The target is the hydrogenase maturation protease from Paenibacillaceae.

Target sequence: MAHDILILGLGNALHGDDGFGPRIIAELQQTFQFDPKVRLVDGGIMGLSILPLIEEAKAVVVVDTVVLDKEPGTLYKFPISAIESDGEAPMNLHEMGIVEVVQILRGEGKEVPGTVIGIEPHSIIPWTTTFSPVIEEKVPEAMDMVMKEVQELGGEHSCMKLV

Starting minibinder sequence: MRVWEVSVRGSPDAVLVADGNRLTIIWRRIRLRYRRRESRRRRSREEEDRVAEALYEFGRQVLLQLLRARGYSEADVTIRLVRR

Predicted starting complex, target first:
């Protein structure tokens, strides 16, 4: 079954604040039931295996950390189309950032429709599963941003809060 | 700057370029760019060689993942250094 909307969490859950994307996916899955046209994926360890998922979707909402040198915990929302093709990525075989995905797909003549919801990290520490307090405090707001974006893409009936 | 030519099923379709702390992977019209942590100090020739080898190994693994995602296998790939 093809999915209309992909919600994709990126980052490493074992690296402190870098686990934000996967955490939001987990929280959304525990809190809401989604219409079958919406798929949530923790892509943090999938590497390039996320490419077919993105190619199958009509729109993508990416949740990730974004470093723009603002205060830690700053939340961002911007279209995937705003990502520049000449960006540099950190060297990590098991994480694929949205910049790499955009670069690959644009090289194949494709654009990725959708939105990035990002957070400025405070601390990315190996072998740490907990967030900095400033990041932890933003989890509910980030979830709300994702849900609003999904509703804008797929309509207000795309998800229902679990009780 | 070091350059490796990558042949995919006998065709020289890809290139790995290591320059300083930067790695560029080129396959067809796809360009992936990576950066290793920058040294604050000037490096010796031996340190530069080790950095280039690390960039190469990383780039080789990324390229193989990309090629597998597009239907190729490691057996389809031959890599040779063409510029030192």
């Amino acid at each position: 079954m093809a999915h209309d909307i992909l919600i994709l969490g990126l980052g490493n859950a074992l690296h402190g604040d870098d686990g934000f994307g996967p955490r939001i996916i987990a929280e959304l899955q525990q809190t809401f039931q989604f219409d079958p046209k919406v798929r949530l994926v923790d892509g943090g360890i999938m590497g390039l295996s996320i490419l077919p998922l993105i190619e199958e979707a009509k729109a993508v909402v990416v949740v990730d950390t974004v470093v723009l040198d603002k205060e830690p915990g700053t939340l961002y929302k911007f279209p995937i189309s705003a990502i520049e093709s000449d960006g540099e990525a950190p060297m990590n075989l098991h994480e694929m950032g949205i910049v790499e995905v955009v670069q690959i797909l644009r090289g194949e003549g494709k654009e990725v429709p959708g939105t990035v919801i990002g957070i400025e990290p405070h601390s990315i520490i190996p072998w740490t599963t907990t967030f900095s307090p400033v990041i932890e405090e933003k989890v509910p707001e980030a979830m709300d941003m994702v849900m609003k974006e999904v509703q804008e893409l797929g309509g207000e009936h795309s998800c229902m809060k679990l009780v | 700057m070091r350059v490796w030519e990558v042949s995919v099923r006998g065709s020289p379709d890809a290139v790995l370029v290591a320059d300083g702390n930067r790695l560029t992977i080129i396959w067809r019209r796809i360009r992936l760019r990576y950066r290793r942590r920058e040294s604050r100090r000037r490096r010796s020739r031996e340190e530069e060689d080790r950095v280039a080898e690390a960039l190469y190994e990383f780039g080789r693994q990324v390229l193989l993942q990309l090629l597998r995602a597009r239907g190729y296998s490691e057996a389809d790939v031959t890599i040779r250094l063409v510029r030192r």

All structures and binding effects described here were computed, and none was measured.

Variant R29N behaved, in the prediction, as an improved binder. Arg29 sat in a binder loop against the target's Gly107, and the shorter, uncharged Asn29 kept that contact. Elsewhere, the binder's Arg35 lost its salt bridge to the target's Glu88. These contacts do not explain the gain, though they suggest that a long, positive side chain was unnecessary beside Gly107. This design became the parent, the sequence on which subsequent changes were made.

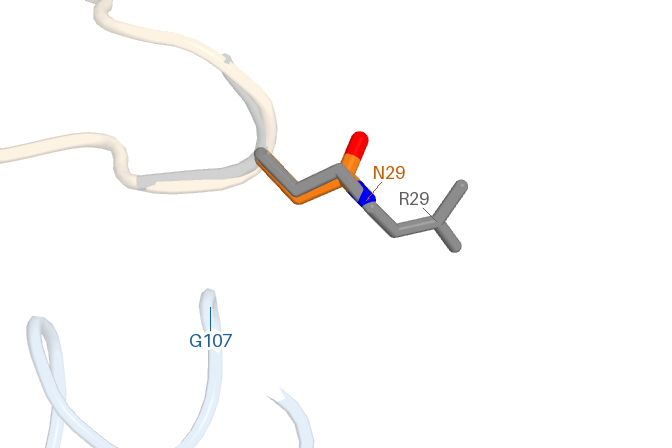
R29N beside the target's Gly107, with the old side chain in gray, the new one in orange and target residues in blue. Dashes in these pictures mark polar contacts in a single prediction; the description keeps to bonds found in a majority of the models.

When Q65V was introduced, the computed verdict was a large impairment. Gln65, on the binder's first helix, had both rested against the target's Leu48 and hydrogen-bonded to its backbone. Valine still touched Leu48 but had no polar group to make the bond, and the binder's Tyr34 also lost its packing against the target's Glu100. Glutamine's reach and amide probably suited this spot better than a short, branched side chain, which also tends to be less comfortable in a helix. The parent kept Gln65.

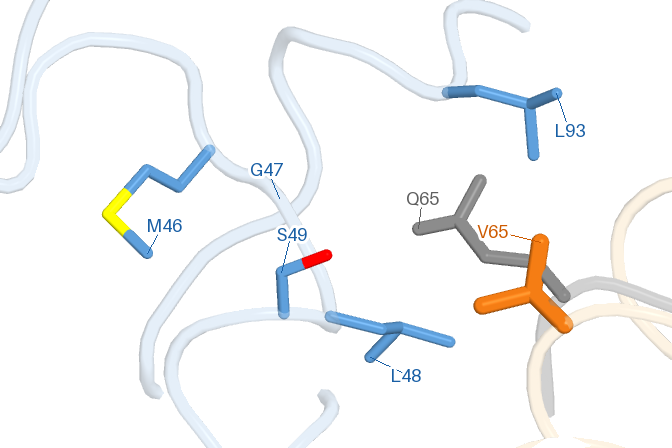
Q65V with the target's Met46, Gly47, Leu48, Ser49 and Leu93.

With F58L/Q61R, the modelled hold of the binder on the target loosened greatly. Both positions lay on the first helix. The ring of Phe58 had covered Met91, Asn92 and Leu93 of the target, whereas Leu58 met Ala89 and Pro90 instead. Arg61 touched the target's Leu93, as Gln61 had.

The neighboring contacts shifted as well. The binder's Arg33 lost its backbone hydrogen bond to the target's Ala89, Arg35 gained one to Gly87, and a salt bridge to Glu88 passed from the binder's Arg22 to Arg37. The broad ring may have helped keep this target loop seated against the binder, but neither change was tested alone, so the loss cannot be assigned to one. Both were dropped.

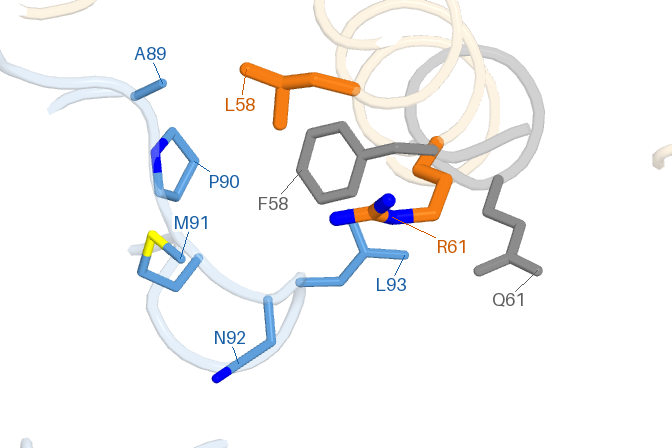
F58L/Q61R with the target's Ala89, Pro90, Met91, Asn92 and Leu93.

The predicted affinity of the S7E/Y34F variant rose above the parent's. Position 7, on the binder's first strand, had no lasting contact with the target as either serine or glutamate. Tyr34, on the fourth strand, had touched the target's Ala89, Met91 and Glu100 and hydrogen-bonded to the last of these. Phe34, lacking the hydroxyl, gave up that bond and lay against Ala89 and Met96. A wholly nonpolar ring may suit those neighbors better, although the two changes were never separated.

The binder's Gln65 also lost its hydrogen bond to the Leu48 backbone in this design, so that bond alone was unlikely to account for the cost of Q65V. Both S7E and Y34F were carried forward.

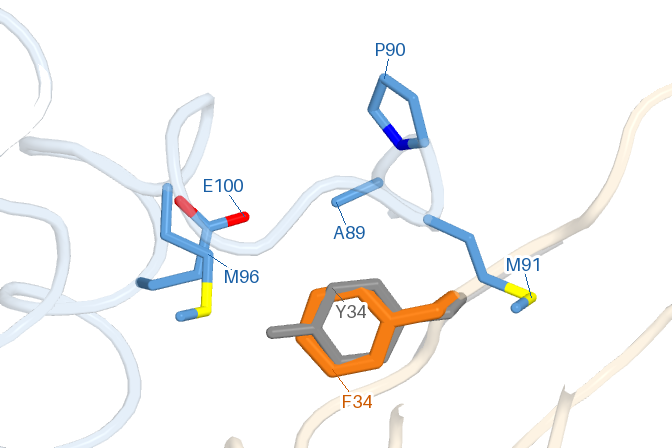
Y34F with the target's Ala89, Pro90, Met91, Met96 and Glu100.

Variant A69L was modelled as a better binder than its parent. Ala69, on the first helix, had only grazed the target's Leu51. Leucine reached further and settled against Leu48, Leu51 and Pro52, which formed a hydrophobic patch on a target helix. The likely reason for the gain was that it covered nonpolar surface beyond the reach of alanine's methyl group, and keeping such surface away from water generally favors association. Leu69 joined the parent.

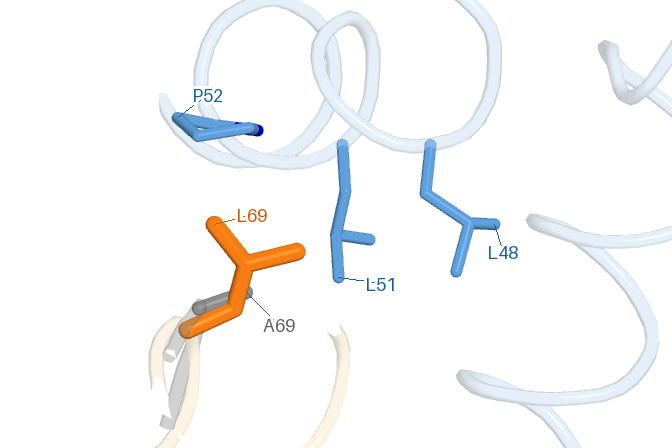
A69L with the target's Leu48, Leu51 and Pro52.

When F34L was introduced, the predicted result was weaker binding. In the current parent, the binder's Phe34 spanned Ala89, Met96 and Glu100 of the target, but leucine retained only Ala89. Further away, the binder's Arg70 stopped resting against the target's Glu108 and came near the similarly charged Lys110. Hydrophobicity alone seemed insufficient at position 34: tyrosine and phenylalanine had each bridged several target residues, presumably because a flat ring extends further than leucine. Phe34 stayed.

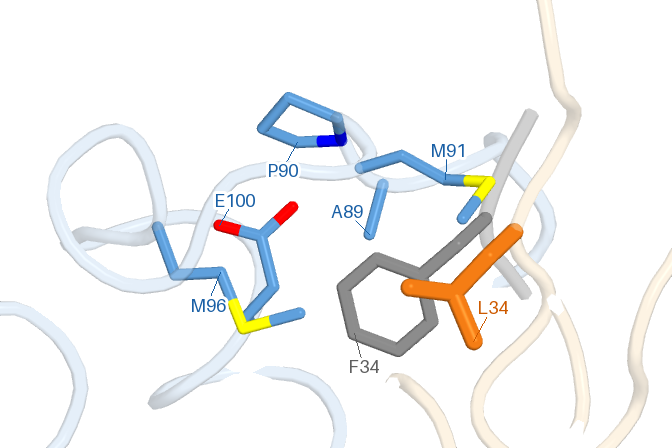
F34L with the target's Ala89, Pro90, Met91, Met96 and Glu100.

With V17I, the binder's computed grip was essentially unchanged. Position 17 lay on its second strand, and neither side chain engaged the target in any sustained way. Valine and isoleucine are both branched residues well suited to strands, so the extra carbon probably disturbed little. The change was not kept.

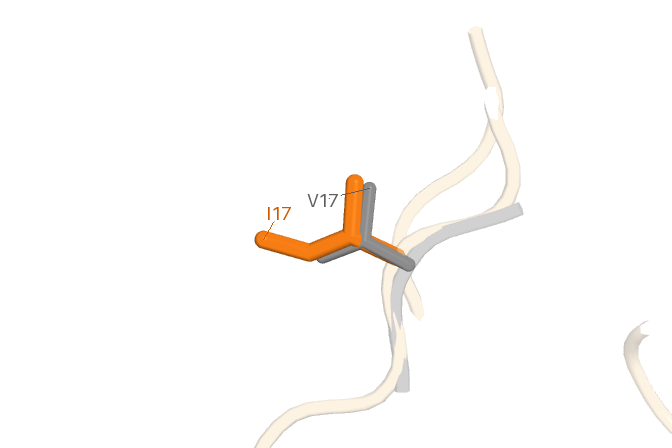
V17I, with no target residue near enough to be drawn.

The R31Y/V62F variant's predicted affinity sank far below the parent's. Arg31, on the binder's fourth strand, had just brushed the target's Gln103, and Tyr31 made a hydrogen bond to that residue through its backbone. On the first helix, Val62 had nestled against the target's Leu93 and Met96, and Phe62 kept these while adding Leu48.

The binder's Trp27 also gained contact with the target's Glu108. However, Asn29 parted from the target's Gly107, Gln61 parted from Leu93, and Arg70 approached the positive Lys110. One reading is that the larger ring at 62 crowded the interface and displaced its neighbors, but Tyr31 could also have contributed. Neither change was retained.

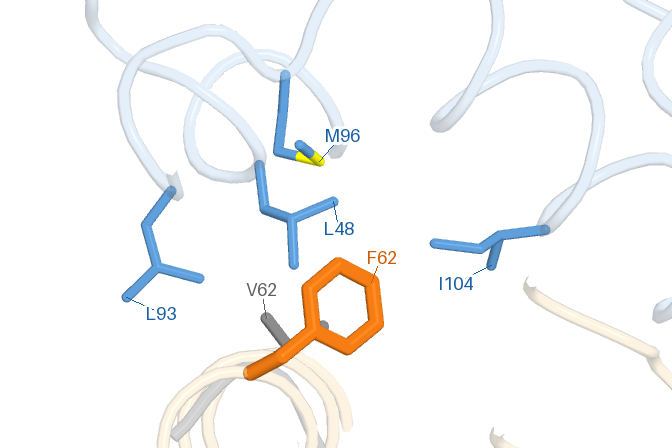
V62F with the target's Leu48, Leu93, Met96 and Ile104.

Variant Y56K behaved in the model as a binder equivalent to the parent. Although position 56 belonged to the helix that supplied much of the interface, neither tyrosine nor lysine held a contact with the target there. The binder's Arg70 again came close to the target's Lys110, this time without an evident penalty, which made that pairing a weak explanation for the earlier losses. The parent kept Tyr56.

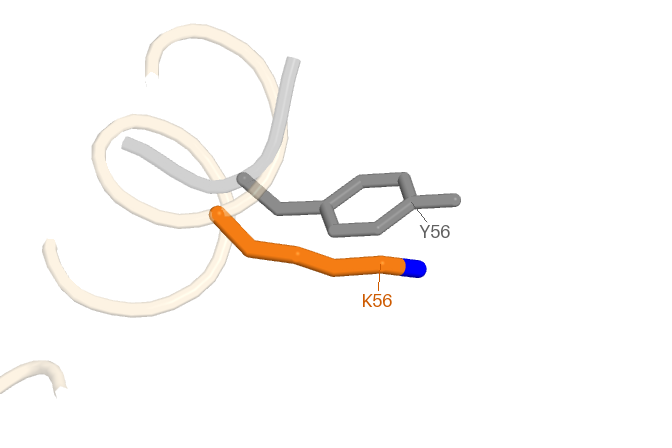
Y56K, which had no target residue within drawing range.

When R36K was introduced, the computed verdict was no appreciable change. Arg36, in the loop after the binder's fourth strand, had leaned on the target's Met91, and lysine did the same. Both residues carry a positive charge at the end of a long hydrocarbon stem, and that stem may have been all the methionine needed. Arg36 remained.

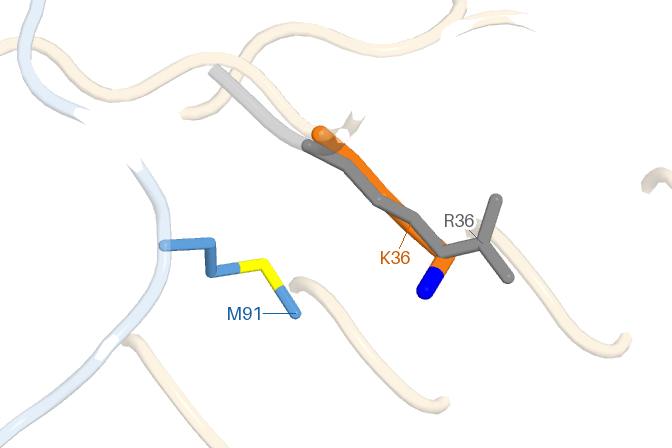
R36K beside the target's Met91.

With R83Q, the predicted hold on the target stayed about the same. Position 83 was on the binder's fifth strand, near the end of the chain, and neither residue formed a persistent contact with the target. Removing a positive charge there apparently mattered little, and the change was set aside.

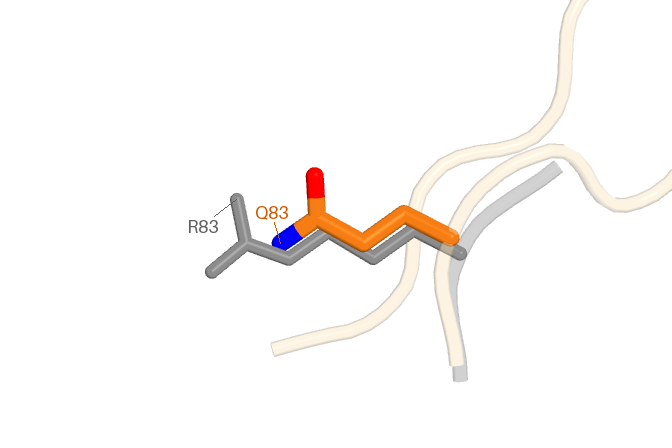
R83Q, with no target residue close enough to show.

The E5R variant's modelled affinity stayed level with the parent's. This change reversed a charge on the binder's first strand, at a position that did not engage the target before or after. Together with R83Q, it suggested that single charge changes outside the contact surface had little influence. The parent kept Glu5.

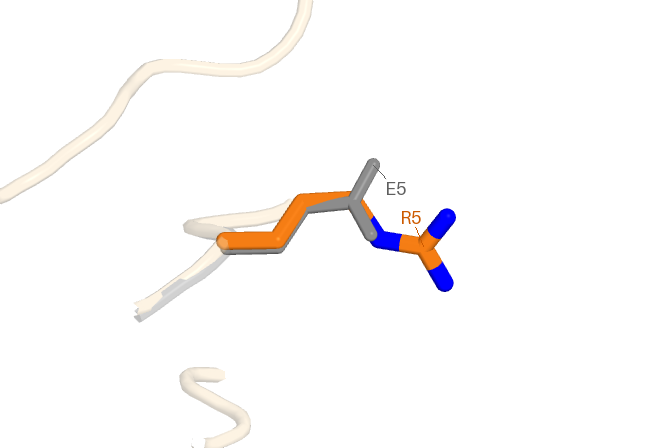
E5R, with no target residue near enough to appear.

Variant V62W was predicted to be a compromised binder. Tryptophan kept valine's contacts with the target's Leu93 and Met96 and extended to Leu48 and Ile104, but the binder's Phe34 lost its contact with Met96. The bulky indole probably intruded on space that Phe34 and the target already shared well. This single change lent support to the crowding explanation for R31Y/V62F, and showed that touching more target residues need not improve a design. Val62 was retained.

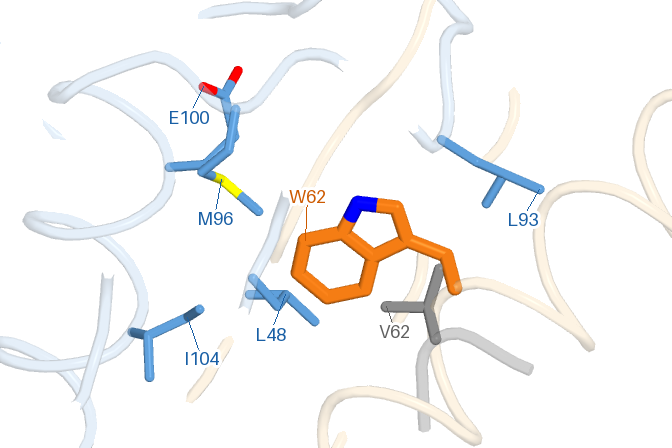
V62W with the target's Leu48, Leu93, Met96, Glu100 and Ile104.

When V8I/R36K was introduced, computed binding was much as before. Position 8, on the binder's first strand, stayed out of regular contact with the target, and Lys36 again took over arginine's place against the target's Met91. Since R36K had been neutral alone, V8I appeared to be roughly neutral too. Neither entered the parent.

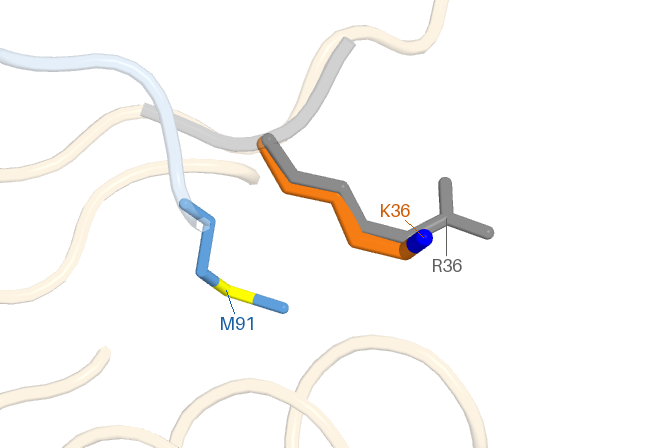
R36K, from the V8I/R36K design, beside the target's Met91.

With R22H, the expected strength of binding hardly moved. Arg22, on the binder's third strand, had lain against the target's Glu88 and formed a salt bridge with it. Histidine preserved the contact and offered a hydrogen bond in place of the bridge. A polar partner therefore seemed sufficient, perhaps because the binder's Arg33 and Arg35 could also pair with that glutamate. The parent kept Arg22.

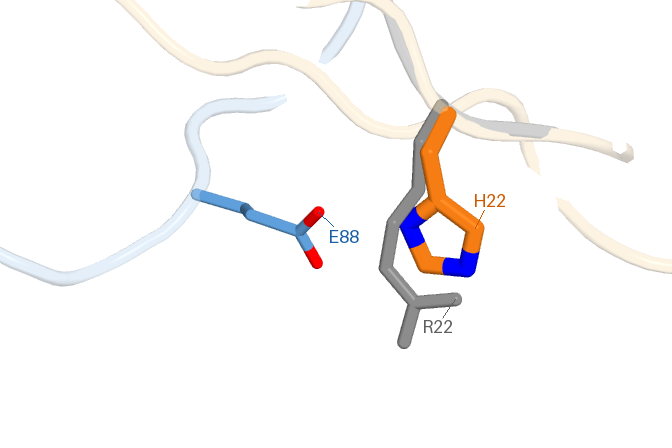
R22H beside the target's Glu88.

The I30M variant's predicted affinity fell below the parent's. Ile30, on the binder's fourth strand, had fitted against Ile104, Gly107 and Glu108 at the end of a target helix, while methionine touched only Ile104. The binder's Arg35 also lost its salt bridge to the target's Glu88, and Arg70 its packing against Glu108. Isoleucine's compact, branched shape probably filled this site and supported the strand better than a flexible, unbranched chain. The change was discarded.

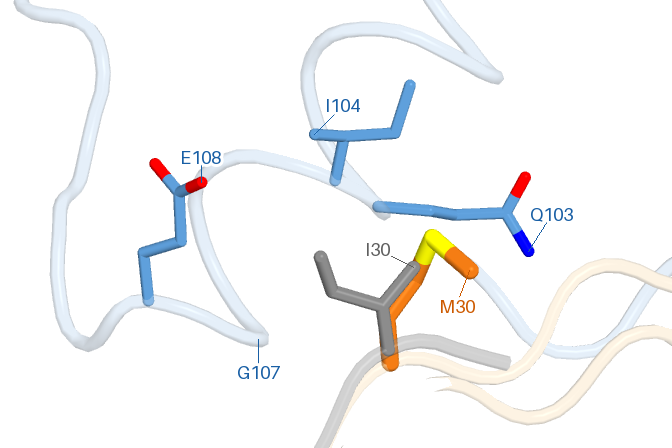
I30M with the target's Gln103, Ile104, Gly107 and Glu108.

The best design overall was thus S7E/R29N/Y34F/A69L. It was predicted to bind far better than the starting sequence, and its interface was modelled with confidence.

Final sequence: MRVWEVEVRGSPDAVLVADGNRLTIIWRNIRLRFRRRESRRRRSREEEDRVAEALYEFGRQVLLQLLRLRGYSEADVTIRLVRR

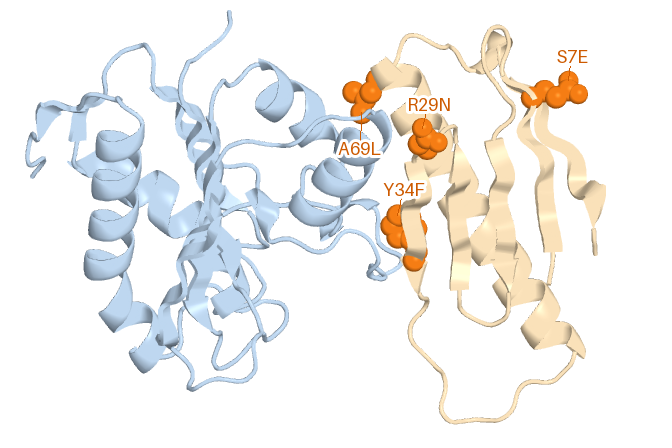
The final complex, with the target in pale blue, the binder in pale orange and the side chains that differ from the start as orange spheres.

The predictions favored a binder that presented a strand and a helix with side chains closely matched in size to the target. On the fourth strand, the backbones of Arg33 and Arg35 paired with the target loop at Ala89 and Met91, while their side chains joined Arg22 around the target's Glu88. The same strand did best with branched Ile30, alongside Leu32, against the target helix bearing Ile104, and with an aromatic ring at 34 reaching Ala89 and Met96. Asparagine was preferred to arginine at 29, for unclear reasons, while histidine at 22 and lysine at 36 were tolerated.

On the binder's helix, the predictions favored leucine at 69 for the target's Leu48, Leu51 and Pro52, a small hydrophobic residue at 62 for Leu93 and Met96, and glutamine at 65, which in the final model touched Leu48 and hydrogen-bonded to Ser49. Phe58 and Gln61 were best left in place against the target's Met91 to Leu93 stretch, though they were only tested together. Leu55, Leu66 and Arg70, the last pairing with the target's Glu55 and Glu108, completed the interface but were never varied. The changes to avoid were large rings at 62, valine at 65, leucine at 34, methionine at 30 and the F58L/Q61R pair, while changes made solely outside the contact surface offered no predicted benefit.